The target is an EthD domain-containing protein from Pseudomonadota. Its site combines a floor of β-strands with flanking helices and a loop, and mixes nonpolar with charged side chains.

Target sequence: MIKVVTLLFKKPGLSKDEFRDYYENHHCQLGEKYLAPHALRYVRRYPILAGDGADDPEFDVMMEVWFENYHAMESAMGEMTTETAQAELSEDEEKLFDRDRTQSFIVDECESDLDVAEAQRDQEEL

The starting binder, a helical miniprotein of 91 residues: MRAELFELYKKAKKALKRAKKTKDVEELIKNIEELIEELQEIVKDTPQAKTVEELREEFEEVKKSSKSLKAHIKMIKLLMYVIIAAYFGFL

Structure prediction before any mutation:
């Protein structure tokens, strides 16, 4: 499984609300168009303040896209490489993001099995 | 930039397949060096330029310390991950 994670920054001059509204109502629909037949997940994670005046994260949104395998990922690449796809995506990216600050990477995910952990707790209580 | 990254990805994939078949580590090292150089040129005016500099530094350290096929297969896989991340970063 291939998991892409990107820390994205709003273009200077946009409010956080303008940024989120455009991303969720316009830009992510372009992403969905090219990803839907291939990707397992496409998510945007917007930080929520703690409410105590704690430091905000530097990034404005964390985006993730997941592919089951290299074949699925390569199929999406093939569709997004076309002149039409590049023109549509680039126009929105320039309106929306501070592209000079983006951090993008592949993650190796380690997940706990909480059902197994719960079952072990039940055995210990007997 | 996506078109250039996809062509480079395909070159890296071919180099990985060939290295697994031939077990020729010197050919793989040469291919990794060429791929990193091409990637640096593609991303030179982007935030990814720093990531690719770090990748080059890691490659030079691995080259100095090892002639292991396994170590260089890990290196080209890391190169492929950097390409993939750059490709999908603005969705």
């Amino acid at each position: 499984m291939i998991k892409v994670v990107t820390l994205l920054f709003k273009k200077p001059g946009l409010s956080k609300d303008e940024f989120r509204d455009y991303y969720e109502n316009h830009h992510c629909q372009l992403g969905e168009k090219y990803l839907a037949p291939h990707a397992l997940r496409y998510v945007r994670r917007y930080p929520i303040l703690a409410g105590d005046g704690a430091d905000d994260p530097e990034f404005d949104v964390m985006m993730e896209v997941w592919f089951e395998n290299y074949h699925a990922m390569e199929s999406a690449m093939g569709e997004m490489t076309t002149e039409t796809a590049q023109a549509e995506l680039s126009e929105d990216e320039e309106k929306l993001f501070d592209r000079d600050r983006t951090q993008s990477f592949i993650v190796d995910e380690c997940e706990s099995d909480l059902d197994v952990a719960e079952a072990q707790r039940d055995q210990e209580e007997l | 930039m996506r078109a250039e990254l996809f062509e480079l990805y395909k070159k890296a994939k071919k180099a990985l397949k060939r290295a697994k078949k031939t077990k020729d580590v010197e050919e793989l090292i040469k291919n990794i060096e060429e791929l990193i150089e091409e990637l640096q040129e593609i991303v030179k005016d982007t935030p990814q330029a720093k990531t690719v500099e770090e990748l080059r530094e890691e490659f030079e350290e691995v080259k100095k310390s090892s002639k292991s096929l396994k170590a260089h297969i890990k290196m080209i896989k890391l190169l492929m991950y950097v390409i993939i991340a750059a490709y999908f970063g603005f969705l």

All structures and outcomes here come from computation, not from binding measurements. Each variant is built on the best design so far, called the template, and compared with it. Mutations are always in the binder.

The first variant changes E to K at position 37, in helix 2, and the predicted effect is neutral. Neither side chain keeps steady contact with the target, which probably explains why the charge reversal matters so little. The starting design remains the template.

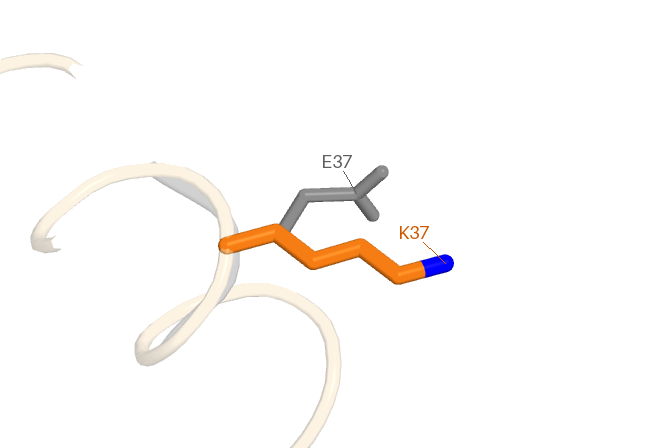
E to K at position 37, with the old side chain gray and the new orange; target residues, blue in close-ups, are too distant to appear here. The close-ups each come from a single predicted structure, whose polar contacts are dashed; some don't hold up in repeat predictions, and the text doesn't count them.

Combining R to I at position 2 with L to Y at position 91 gives a variant that underperforms in silico. In helix 1, arginine forms a salt bridge with target E93 and lies against M80, Q86 and L89, whereas isoleucine reaches only Q86. At the C-terminus, leucine nestles against target L35, Y42 and M80; tyrosine keeps M80 but leaves L35 and Y42 for L89 and E93. Either loss could be responsible, and neither mutation is kept.

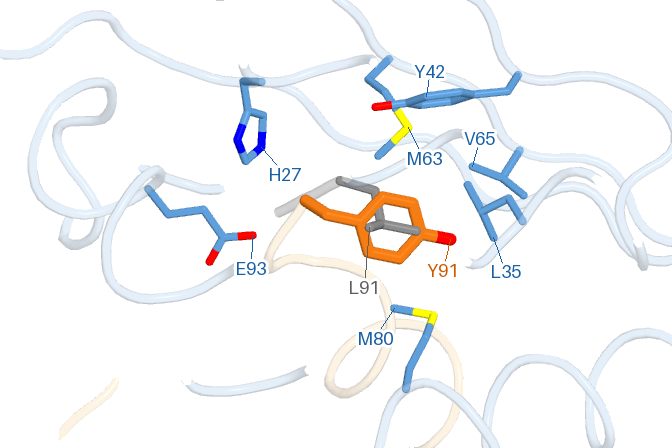
L to Y at position 91, among target residues including L35, Y42, M80 and E93.

For I to H at position 84, in helix 4, the predicted effect is strongly negative. Histidine retains the isoleucine's contacts with target M73, M77 and I106 and adds Y70. The likely problem is chemical: a polar imidazole is costly to bury against methionine and isoleucine side chains.

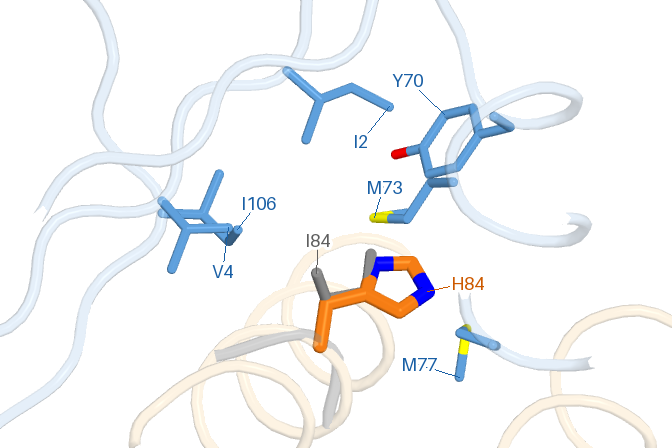
I to H at position 84, with target Y70, M73, M77 and I106.

Changing P to I at position 47, in the loop before helix 3, leaves the prediction about level. Proline rests against target R99 and D100, and isoleucine against D100 alone, so the proline ring appears dispensable. The template stays as it is.

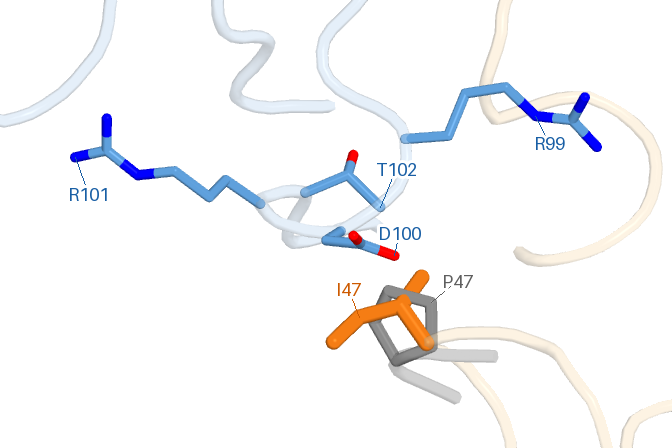
P to I at position 47, beside the target loop from R99 to T102.

A variant with Y to N at position 81 and F to L at position 88, both in helix 4, underperforms in silico. Asparagine still meets target I106, though with less nonpolar surface to offer. Leucine stays in the phenylalanine's pocket of target V4, F67, M73, M77 and M80 but no longer reaches A76. Looser packing at either position may explain the decline.

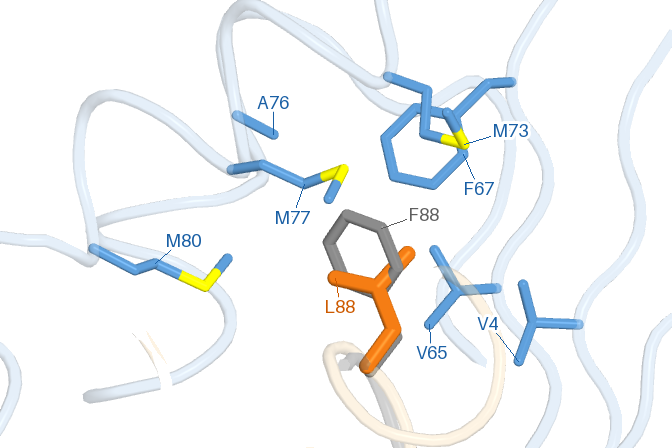
F to L at position 88, with target V4, F67, M73, A76, M77 and M80.

The predicted effect of Y to R at position 87, also in helix 4, is strongly negative. Tyrosine lies across target M77 and M80 and hydrogen-bonds to T81 and the backbone of M77. Arginine touches the same methionines but trades those bonds for one to the M80 backbone. A flexible, charged side chain is probably a poor substitute for a ring on this greasy surface.

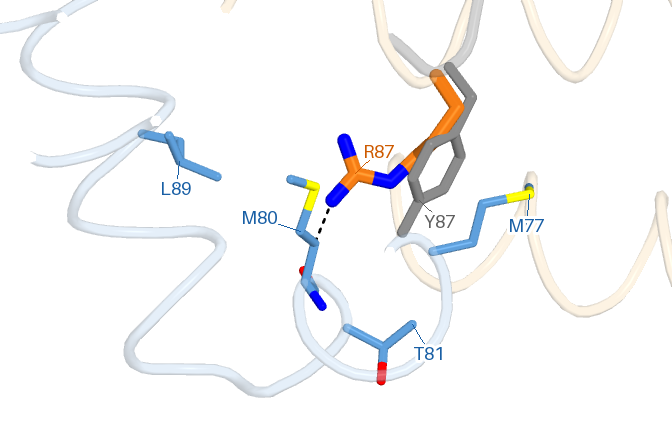
Y to R at position 87, with target M77, M80, T81 and L89.

With F to M at position 88 as its only mutation, the next variant underperforms in silico. Methionine keeps target V4, F67, M77 and M80 but loses M73 and A76. Hydrophobicity alone seems insufficient in this pocket, which a broad, rigid ring may fill better.

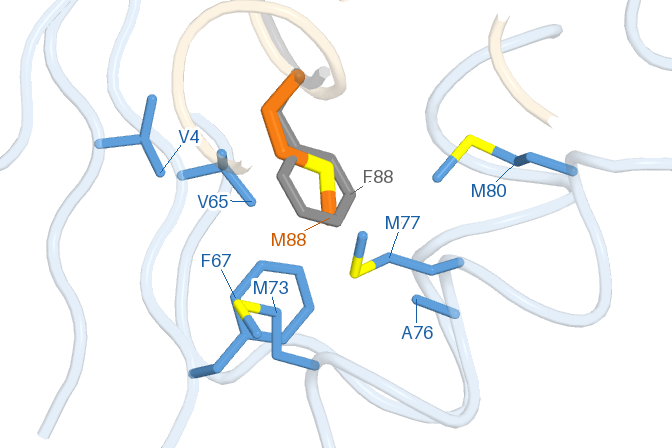
F to M at position 88, with target V4, F67, M73, A76, M77 and M80.

Mutating P to R at position 47 makes no appreciable difference in silico. Contact moves from target R99 and D100 to R101 and Q103, with no salt bridge to D100. The position appears to accommodate even a long, charged residue, but the mutation is not adopted.

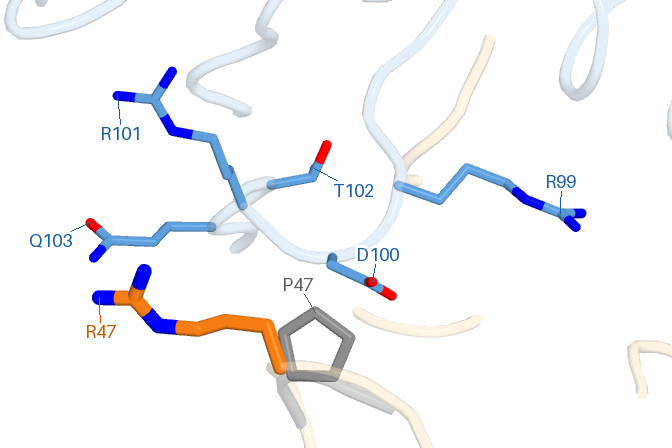
P to R at position 47, alongside target R99 through Q103.

Together, R to V at position 2 and G to T at position 89 have a neutral predicted effect. Valine touches only target Q86, giving up the E93 salt bridge. At the end of helix 4, threonine exchanges glycine's backbone hydrogen bond to target T6 for contact with T102, while binder F90 loses target L8 and F97. The salt bridge may be expendable, or the mutations may offset each other. Neither is retained.

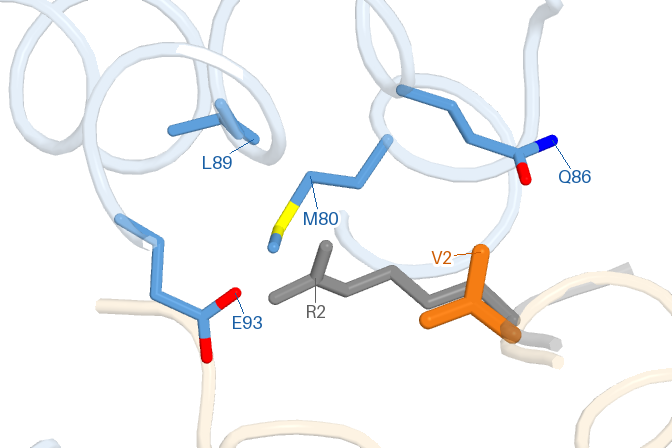
R to V at position 2, with target M80, Q86, L89 and E93.

For Y to F at position 81 paired with F to D at position 88, the predicted effect is negative. Binder F81 keeps target I106 and adds Y70. Aspartate lies outside the hydrophobic pocket, forming a salt bridge with target R99 and touching T102. The whole binder shifts, and its F90 now meets target V4 and F67. The cost of burying a carboxylate plausibly drives this rearrangement, although the variant does not separate the two mutations.

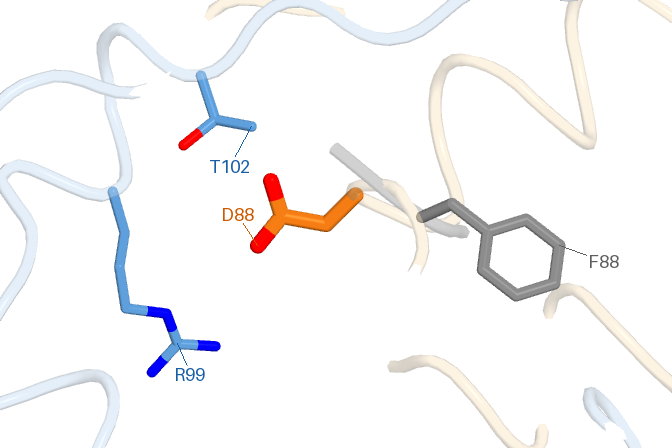
F to D at position 88, with the old binder overlaid on the new pose near target R99 and T102.

The variant carrying Y to F at position 87 outperforms the template in silico. Phenylalanine gives up the tyrosine's hydrogen bonds but sits against target M77, M80 and T81. Taken with the arginine result, this suggests that the ring is what matters and that the hydroxyl does not repay the cost of shedding water. This variant becomes the template.

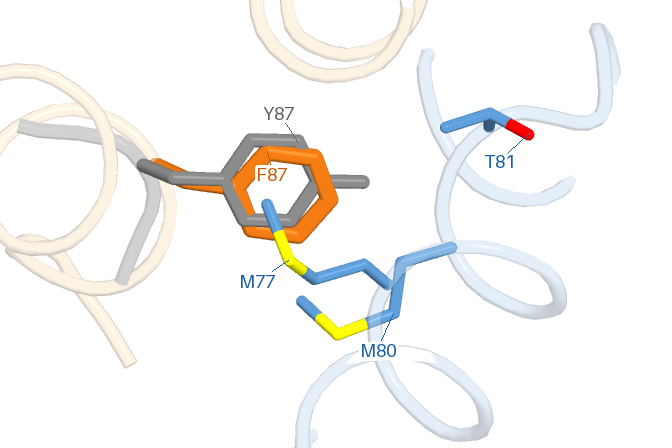
Y to F at position 87, with target M77, M80 and T81.

Next comes G to A at position 89, and the predicted effect is positive. The backbone hydrogen bond to target T6 disappears, and alanine only grazes T6, L8, M63, T102 and S104. Such light contacts hardly explain the gain; alanine may steady the helix end or fill a small gap. The mutation is carried forward.

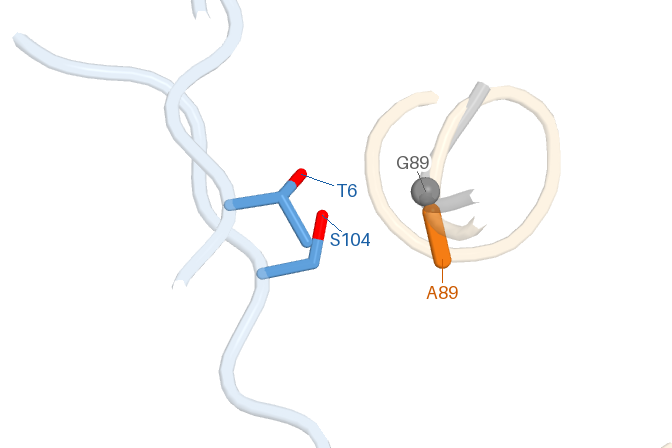
G to A at position 89, with target T6 and S104.

Introducing P to V at position 47 with Q to F at position 48 yields a positive predicted effect. Valine keeps target D100, R101 and T102 but releases R99. At the start of helix 3, phenylalanine settles against target T102, which glutamine only brushed. Fuller coverage of this loop may help, though neither mutation can be credited alone. Both enter the template.

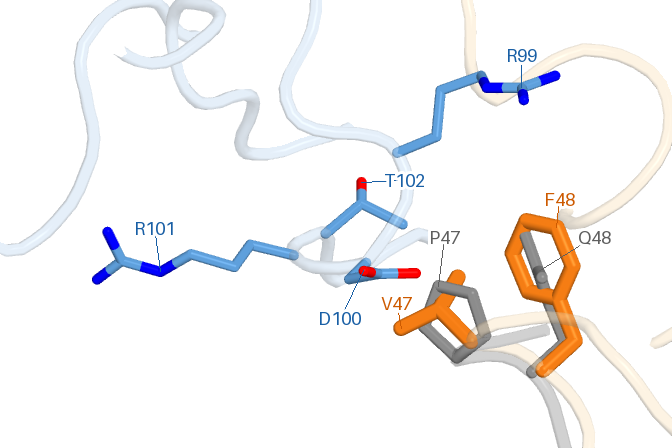
P to V at position 47 and Q to F at position 48, beside target R99 through T102.

A helix 1 variant, F to H at position 6 with Y to K at position 9, underperforms by a wide margin in silico. The original rings cover the target helix at M73, E74, M77, G78 and T81. Histidine hydrogen-bonds to E74, and lysine forms a salt bridge with it and a hydrogen bond to target Y70, but their contacts no longer include M73 or G78. Binder K13 also loses its own salt bridge to E74. The new polar bonds apparently cannot make up for these losses.

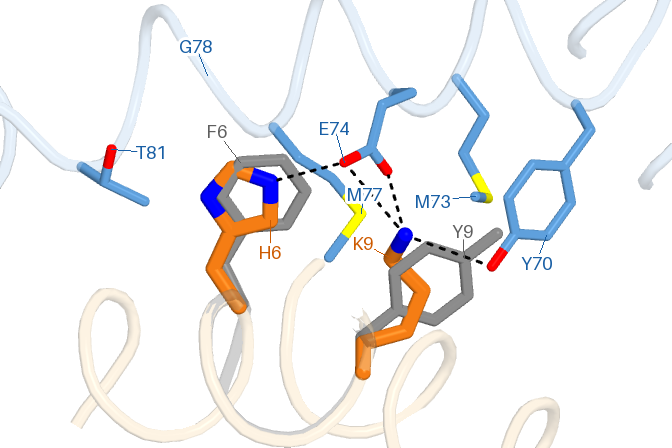
F to H at position 6 and Y to K at position 9, with target Y70, M73, E74, M77, G78 and T81.

Reverting V to P at position 47 and A to G at position 89 has a negative predicted effect. Proline regains target R99 but loses R101 and T102, and binder F48 slides from target T102 to S104. Glycine recovers its hydrogen bond to target T6, evidently without compensating. The result agrees with the earlier gain from alanine, though position 47 may contribute. The template keeps V47 and A89.

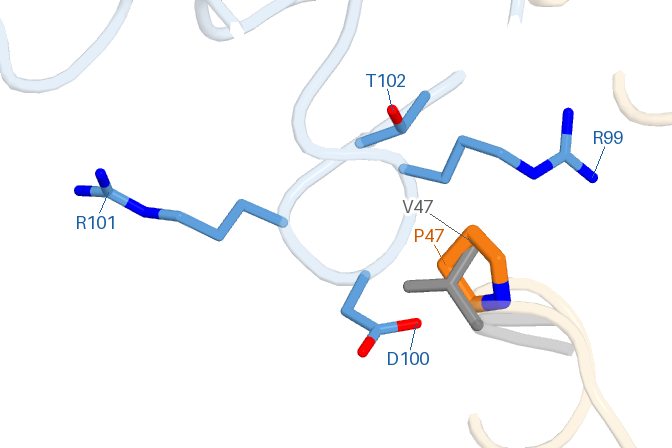
V to P at position 47, with target R99, D100, R101 and T102.

When Y to K at position 9 accompanies I to W at position 84, the predicted effect is strongly negative. Lysine makes a salt bridge with target E74 but loses the tyrosine's contact with M73. Tryptophan extends from target M73 and I106 to Y70 and M77, possibly crowding the site. Both variants containing K9 fare badly, but neither isolates it.

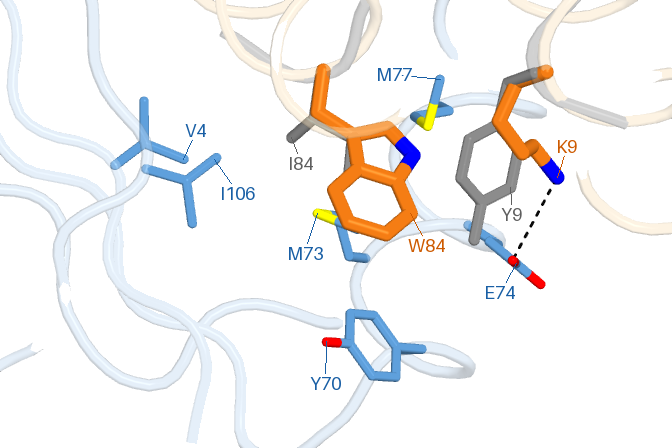
Y to K at position 9 and I to W at position 84, with target Y70, M73, E74, M77 and I106.

The variant with A to K at position 85, in helix 4, performs on a par with the template in silico. Lysine loses alanine's backbone hydrogen bond to target S104 but lies along S104, F105 and I106, perhaps leaving its charge in solvent. Alanine is retained.

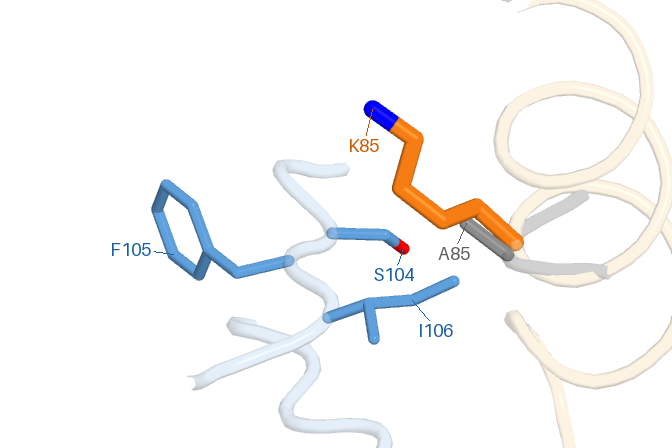
A to K at position 85, along target S104, F105 and I106.

On its own, Y to F at position 81 is neutral in silico and is not adopted. Either ring leans on target I106, so the hydroxyl seems unimportant. Although the template has since changed, this points to the aspartate at position 88 as the liability in the earlier pairing.

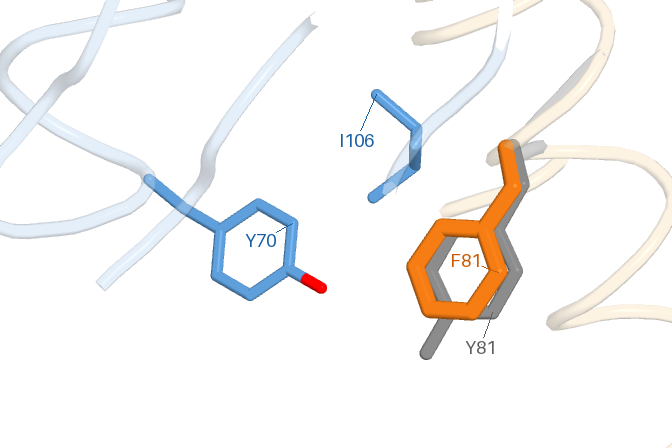
Y to F at position 81, with target Y70 and I106.

Changing F to W at position 90, in the C-terminal tail, leaves the prediction essentially unchanged. Both residues contact target E93, F97, R99 and T102 and bond through their backbone to H27. Tryptophan gains a hydrogen bond to T102 and loses target L8, perhaps an even trade. The template keeps phenylalanine.

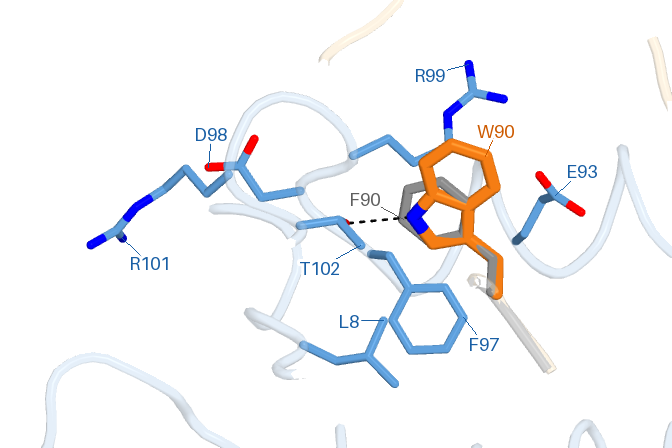
F to W at position 90, among target residues including L8, E93, F97, R99 and T102.

The best design overall carries P to V at position 47, Q to F at position 48, Y to F at position 87 and G to A at position 89. It far outperforms the starting design in silico, and its interface is predicted with confidence.

Final sequence: MRAELFELYKKAKKALKRAKKTKDVEELIKNIEELIEELQEIVKDTVFAKTVEELREEFEEVKKSSKSLKAHIKMIKLLMYVIIAAFFAFL

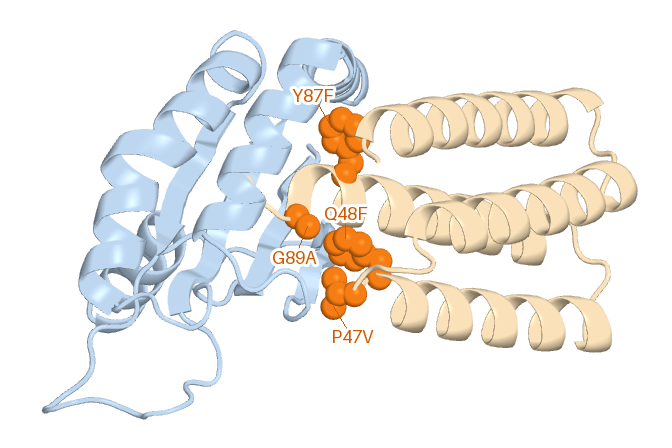
The final complex, with the target pale blue, the binder pale orange and side chains that differ from the start as orange spheres.

For this target, the predictions favor an interface carried by nonpolar side chains at the end of binder helix 4: isoleucine at 84 against target M73 and I106, phenylalanine at 87 over M77 and M80, phenylalanine at 88 in the pocket by V4 and F67, and alanine rather than glycine at 89. In the tail, either phenylalanine or tryptophan serves at 90. Less directly, paired mutations support leucine at 91, valine and phenylalanine at 47 and 48, and aromatic rings at 6 and 9, beside the salt bridge from binder K13 to target E74. Positions 37, 47 and 85 tolerate a positive charge.

The predictions disfavor charged or polar replacements on the target's methionine-rich surface, a smaller or more flexible residue at 88, and possibly extra bulk at 84 or 91. Here they generally favor well-fitted nonpolar packing over an added hydrogen bond or salt bridge.